# Minibinder variants against L-threonylcarbamoyladenylate synthase

The target is L-threonylcarbamoyladenylate synthase from Actinomycetes.

Target sequence: MAATIYDCSDPASLLDGVRAARTAIAAGQCIVMPTDTVYGIAADAFSHSAVAGLLAAKGRDRGFPPPVLVADRHMATALAESVPAAIEPLLDAHWPGPLTVILRAQPSLTWDLGDTGGTVAIRVPDHPIAIGLLRETGPLAVSSANLHGMPAPTEAAAAAEMLGDRVAAVLDAGAVGGSAAPGEQNGSTILDCSTEGVVRIVRQGVLPRETVAVALGELLAPE

Starting binder sequence: SEREEKIRLIQTIVDYFRKYYAPEDPKLRNLLIAMARFALEHKYFDLVNEILDFLEEGERLSGKKYPAIAELRAIYLREAPNF

In silico complex, binder last:
């Protein structure tokens, strides 16, 4: 049975869709949501079974822990053991936005995102519908809404074609990201900030290395 | 309540637009117009005024006018309670 697609350009449908998504997340199911970069498949970050379901839907194993999206910087800080002072200007400039940072996770958290080694990848996305949803659900584990080997989708229909049988709802906010052709649109840039004294780019995405290098200087590891 | 949940969600989205987007940004215009119309139909008048103020600022900054905004403002002025 294919998931319902909620047209978020219509406020009544948007409201129904956010309620359906919240209900699905609370039930441990996955949904498709927009972000500023690509469409994502999302699950309750604090539900082991929901995250396992997300990984299974993508054909991924525990070696591919999903990032966690949050509505604001305050929540991001609560999920991390600490936020290095040196990266705060980068967060100030690019959250919300296409920046994901890997930090040591708050040790008291009892979640299971996969084989993280005690870390969590966190992002505040730059999409009003994503923010609205995240304020209702709390933190979501979110990966790009594509099957392995397929381009990350920038349209809800493409996400629904690939994953619609594996999710409870699809929030359709129209085209996301830039105007690049499918397969050329990158996701967020991911920085590993979990080791004291050094930051590494572990995935080059939309946020250019040059922008990161200006903000971090010598803290940024060489390529 | 359901009414309170709807108002809260719309308010969250409008607050996000106001915080992070320029008023003349075309990406949010159609959604905000639709939200203002929805809010007006449900008589959320404070929210309507807030959305229209933002949209009208965008018109002033861009120099472009959108008939839907003027139409919604006229309905608002006719239907909203006076002090």
């Amino acid at each position: 049975m294919a998931a319902t697609i909620y047209d978020c350009s219509d406020p009544a449908s948007l409201l129904d869709g956010v309620r359906a998504a919240r209900t699905a997340i609370a039930a441990g199911q996955c949904i498709v949501m927009p972000t500023d970069t690509v469409y994502g498949i999302a699950a309750d970050a604090f539900s082991h079974s929901a995250v396992a379901g997300l990984l299974a839907a993508k054909g991924r194993d525990r070696g591919f822990p999903p990032p966690v999206l949050v509505a604001d910087r305050h929540m991001a800080t609560a999920l991390a053991e600490s936020v290095p002072a040196a990266i705060e200007p980068l967060l100030d400039a690019h959250w919300p936005g296409p920046l994901t940072v890997i930090l040591r996770a708050q040790p008291s958290l009892t979640w299971d995102l996969g084989d993280t080694g005690g870390t969590v990848a966190i992002r505040v996305p730059d999409h009003p519908i994503a923010i609205g949803l995240l304020r209702e659900t709390g933190p979501l584990a979110v990966s790009s809404a594509n099957l392995h080997g397929m381009p990350a989708p920038t349209e809800a229909a493409a996400a629904a074609e690939m994953l619609g049988d594996r999710v409870a709802a699809v929030l359709d906010a129209g085209a996301v990201g830039g105007s690049a052709a499918p397969g050329e649109q990158n996701g967020s840039t991911i920085l590993d900030c979990s080791t004291e004294g050094v930051v590494r780019i572990v995935r080059q995405g939309v946020l250019p290395r040059e922008t990161v290098a200006v903000a971090l200087g010598e803290l940024l590891a060489p390529e | 309540s359901e009414r309170e949940e709807k108002i809260r969600l719309i308010q969250t989205i409008v607050d996000y637009f106001r915080k992070y987007y320029a008023p003349e940004d075309p990406k949010l215009r159609n959604l905000l117009i639709a939200m203002a119309r929805f809010a007006l139909e449900h008589k959320y008048f404070d929210l309507v005024n807030e959305i229209l103020d933002f949209l009208e600022e965008g018109e002033r900054l861009s120099g472009k006018k959108y008939p839907a905004i003027a139409e919604l403002r006229a309905i608002y002025l006719r239907e909203a309670p006076n002090f």

All structures and binding effects here come from computation, not from experiment.

1. L9I, in the binder's first helix, gives a much higher predicted affinity than the starting design. Both side chains lie against the target's L15 and V18, but isoleucine touches E136 where leucine touched G132. The binder's T12 now meets target I131, and its E5 forms a salt bridge with target R19 while nearing the like-charged E136. Branching closer to the backbone may seat the helix better on this hydrophobic patch. This mutant becomes the current lead.

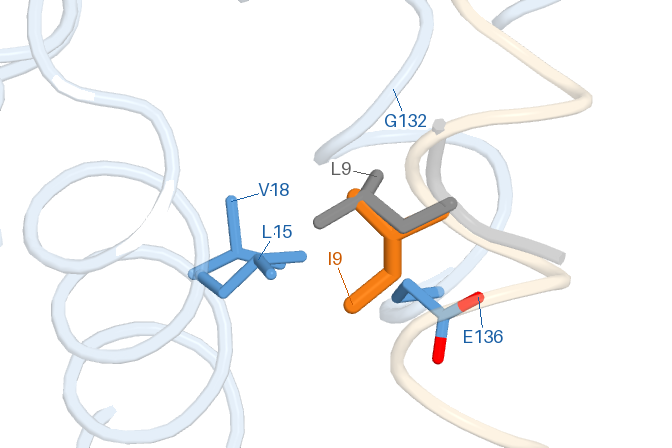
L9I, with the old side chain in gray, the new one in orange, and target residues L15, V18, G132 and E136 in blue. Each close-up shows one of several predicted models, with close polar atoms joined by dashes; a bond that most other predictions lack is treated as absent in the text.

2. K6N, also in the first helix, ranks better than the current lead. Asparagine keeps lysine's contact with target L15 and adds a hydrogen bond to R19, while binder E5 is no longer close to target E136. A neutral amide is plausibly a better neighbor for arginine than another positive charge. The replacement is carried forward with L9I.

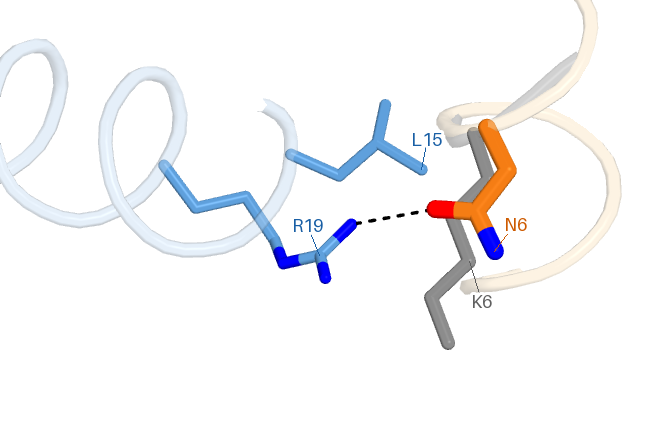
K6N beside target L15 and R19.

3. A34L, in the binder's second helix, is expected to reduce affinity. Leucine rests on target P11 as alanine does, but binder M35 loses its contact with that proline. The added bulk finds no new partner and may crowd the site, so A34 stays.

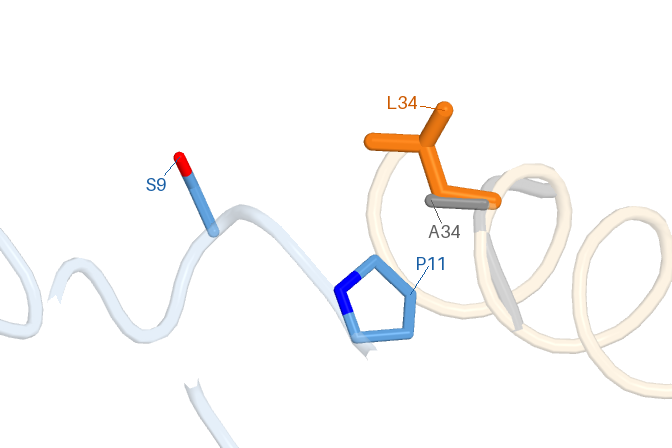
A34L with target S9 and P11.

4. I9V scores level with the current lead. Valine reaches the same target residues, L15, V18 and E136, suggesting that a smaller β-branched side chain is enough here. The salt bridge between binder E2 and target R19 disappears at no evident cost. I9 is retained.

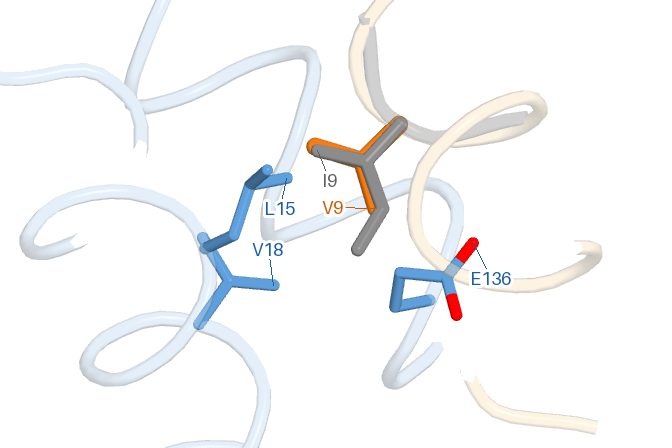
I9V among target L15, V18 and E136.

5. With A34W, predicted affinity is far lower. The large indole has only alanine's partner, target P11, and binder Y21 loses its hydrogen bond to target D126. Making room for the ring may shift the binder enough to disturb another part of the interface. The mutant is set aside.

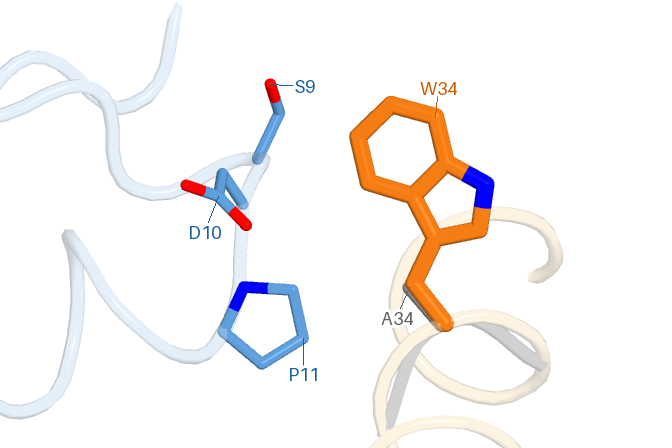
A34W near target S9, D10 and P11.

6. F38M, a turn further along the second helix, ranks far worse. Methionine still touches target P11, A12 and L15, and binder I13 gains target L14. However, binder E2 no longer lies against target R19, and the bond from binder Y21 to target D126 is lost. A flexible chain probably covers this patch less well than a flat, rigid ring. F38 stays.

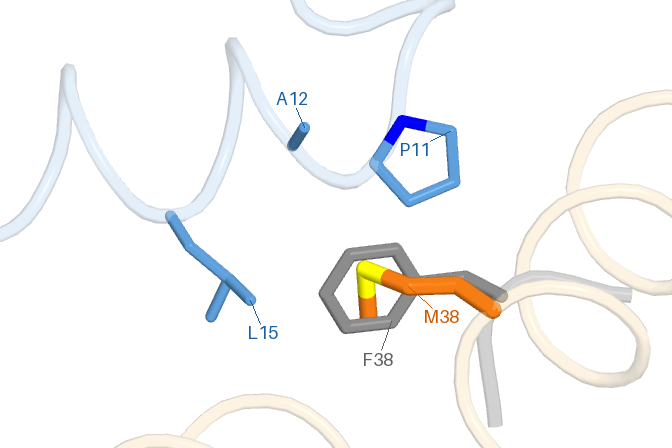
F38M against target P11, A12 and L15.

7. The first-helix pair Y16N and Y20F is inferior by the score. Asparagine keeps target P128 and I131 but gives up tyrosine's contact with P96 and its hydrogen bond to D126. Binder F20 meets P96 just as Y20 does. Elsewhere, binder E5 approaches the like charge of target E136, T12 gains target G132, and E2 and M35 lose packing contacts. The shorter reach of N16 is a likely cause, though neither replacement is tested alone. Neither is kept.

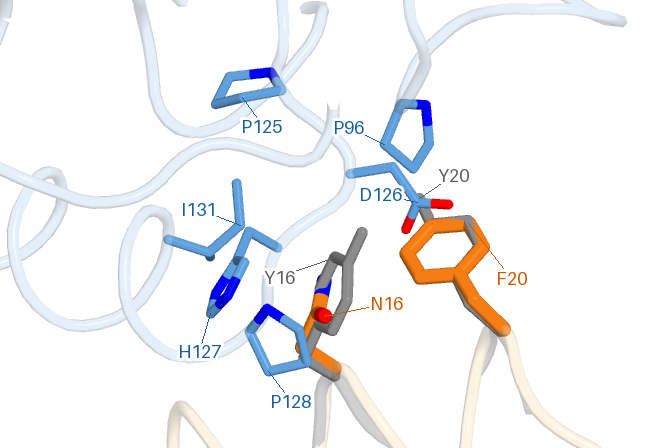
Y16N and Y20F with target P96, D126, P128, I131 and neighboring residues.

8. T12G, in the first helix, leaves predicted affinity about the same. Threonine sits against target I131 and R135, whereas glycine only grazes R135. Binder Y16 gains contact with target H127, including a backbone hydrogen bond, while binder E2 and M35 lose their packing against the target. These shifts may offset each other. The current lead keeps T12.

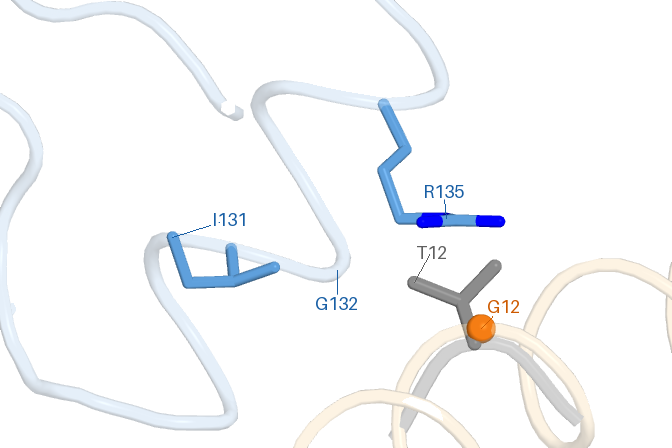
T12G opposite target I131, G132 and R135.

9. F38L scores far below the current lead. Leucine holds on to target P11 and A12 but falls short of L15, and binder Y21 again loses its bond to target D126. Hydrophobicity alone seems insufficient without the ring's size and shape. The replacement is dropped.

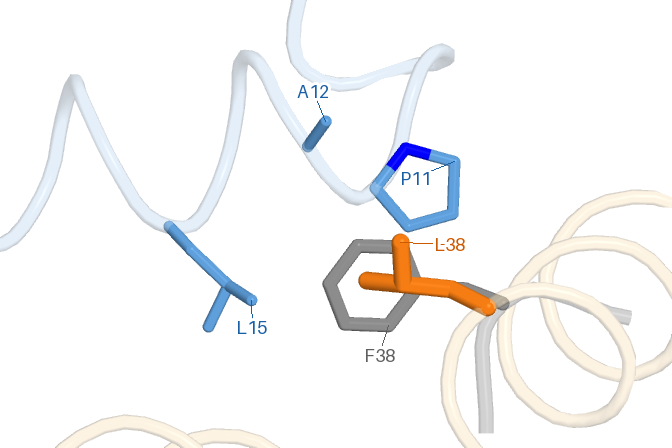
F38L with target P11, A12 and L15.

10. Together, A34M and F38Y rank worse. Methionine touches target P11 and tyrosine covers P11, A12 and L15, matching the old contacts, but binder M35 parts from P11 as it does with A34L. Extra bulk at position 34, a hydroxyl near a nonpolar patch, or both could be responsible. The current lead is unchanged.

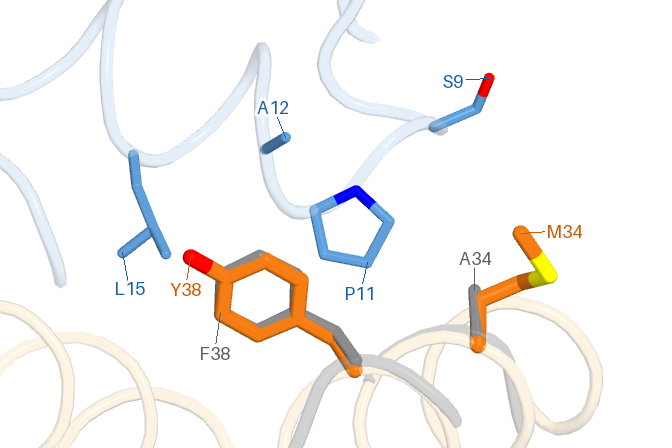
F38Y and A34M near target S9, P11, A12 and L15.

11. Predicted affinity is lower for R8E, in the first helix. Arginine forms a salt bridge with target E136, although it also lies near the positive R22. Glutamate puts a negative charge beside E136 instead, and binder M35 loses target P11. Exchanging attraction for repulsion at E136 probably outweighs any relief near R22, so R8 stays.

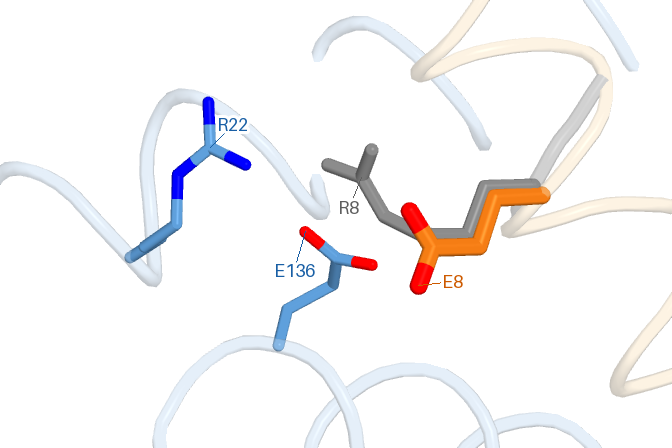
R8E with target R22 and E136.

12. F38D is expected to reduce affinity sharply. Of the ring's partners on the target, aspartate retains P11 and loses A12 and L15. The bond from binder Y21 to target D126 goes too. A short, charged side chain would cover little of this nonpolar surface and be costly to strip of water. It is not adopted.

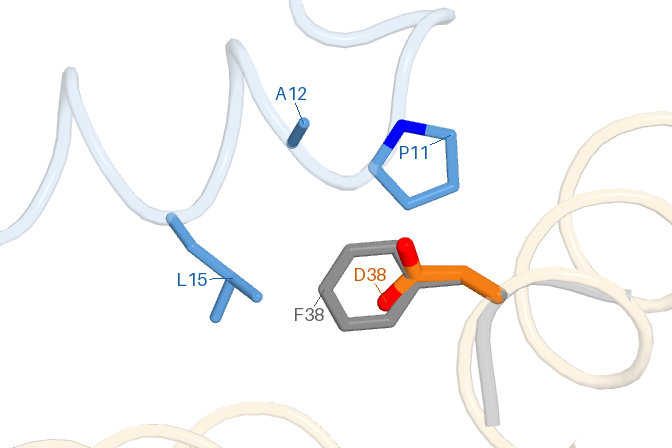
F38D beside target P11, A12 and L15.

13. I13L, in the first helix, scores below the current lead. Leucine keeps target P128 and adds I129, and binder Y16 gains target H127, yet binder Y21 loses its hydrogen bond to target D126. The different branching may compromise the fit along the target's loop despite the added contacts. I13 is retained.

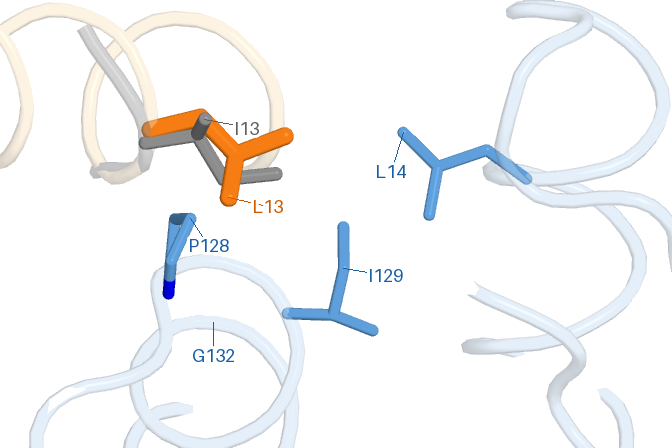
I13L among target L14, P128, I129 and G132.

14. Y16H in the first helix, combined with L28Y in a binder loop, is superior by the score. Histidine preserves tyrosine's contacts with target P96, P128 and I131 and its hydrogen bond to D126. Binder L28 has no lasting contact with the target, whereas Y28 reaches P128, and binder T12 adds target G132. Aromatic rings often pair well with proline, so Y28 may help, but the effects of the two replacements cannot be separated. Both enter the current lead.

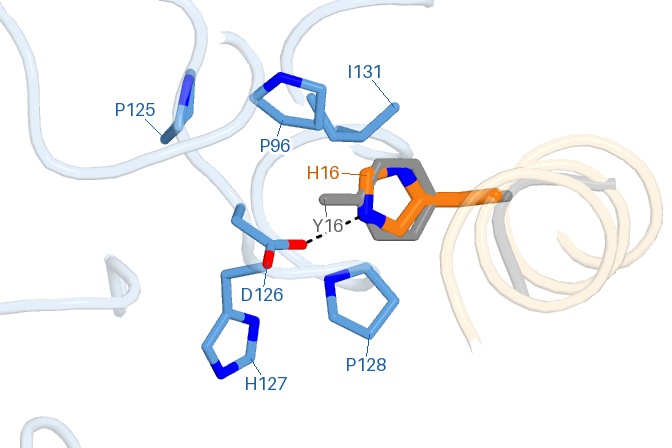
Y16H with target P96, D126, P128, I131 and neighboring residues.

15. Y28W with A74E ranks about the same as the updated lead. Tryptophan stays on target P128 and extends to H127, while position 74, in the binder's fourth helix, makes no persistent target contact in either form. The loop appears to tolerate a larger ring, but neither replacement is carried forward.

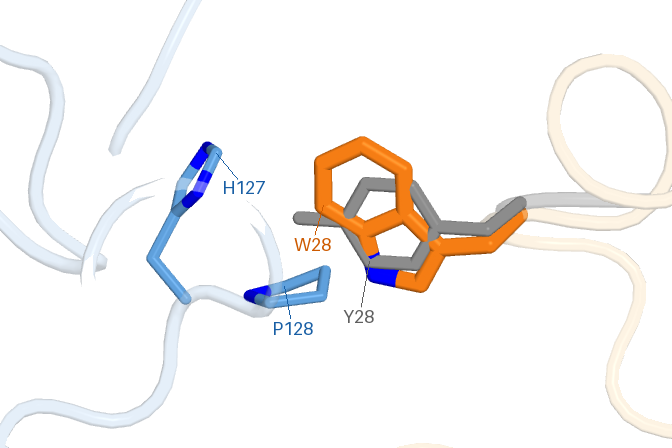
Y28W next to target H127 and P128.

16. R18K, in the first helix, makes no appreciable difference to predicted affinity. Neither side chain engages the target consistently, and the positive charge is conserved, which fits a neutral result. R18 stays.

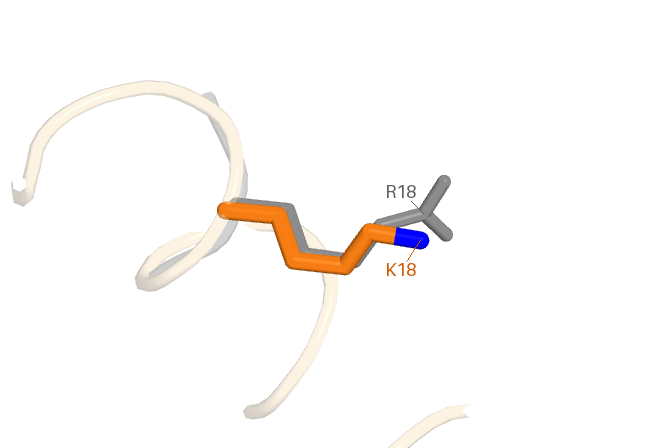
R18K, with no target residue near enough to draw.

17. F83N, at the binder's C-terminus, is equivalent by the score. Both residues lie clear of the target, which probably explains why so large a change in chemistry matters so little. F83 is kept.

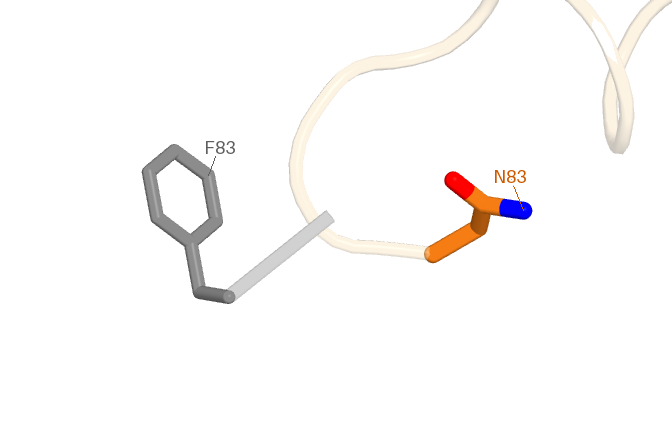
F83N, with the old binder overlaid on the new pose and no target residue near enough to draw.

18. Y21H, in the loop after the first helix, scores on a par with the current lead. Histidine takes over tyrosine's hydrogen bond to target D126, suggesting that either polar ring can serve here. Y21 remains.

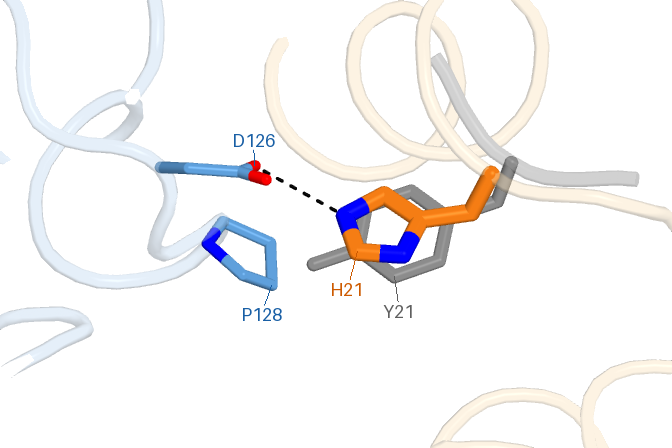
Y21H beside target D126 and P128.

The best design overall is mutant 14, which carries K6N, L9I, Y16H and L28Y. It ranks far better than the starting design, and its interface is predicted with confidence.

Final binder sequence: SEREENIRIIQTIVDHFRKYYAPEDPKYRNLLIAMARFALEHKYFDLVNEILDFLEEGERLSGKKYPAIAELRAIYLREAPNF

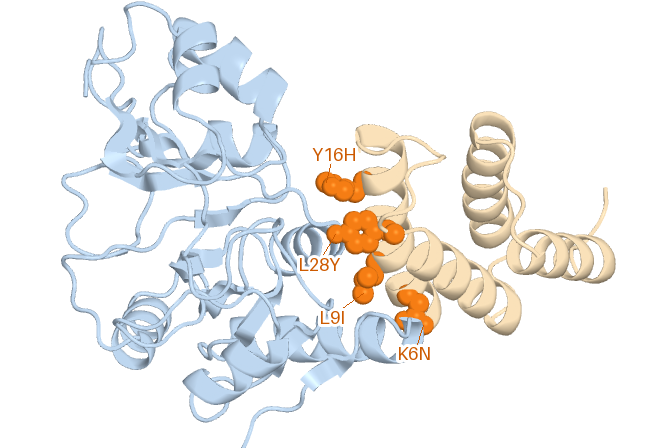
The whole final complex, with the target in pale blue, the binder in pale orange, and side chains that differ from the start as orange spheres.

Against the target's nonpolar P11, A12, L15 and V18, the predictions favor closely matched hydrophobic shapes: isoleucine or valine at binder position 9, a small alanine at 34, and phenylalanine at 38. At the charged edge of that patch, they favor asparagine at 6 to hydrogen-bond with target R19, and arginine at 8 to pair with target E136. Around the target's P96, D126 and P128, they favor isoleucine at 13 and rings able to hydrogen-bond with D126 at 16 and 21, with histidine at 16 and an aromatic residue at 28 supported as a pair. Binder positions 12, 18, 74 and 83 appear tolerant of the replacements tried.

The predictions disfavor leucine at 9 or 13, bulky residues at 34, a negative charge at 8, and the combination of N16 with F20. The largest predicted losses come from tryptophan at 34 and from giving up the aromatic ring at 38, even for another hydrophobic side chain.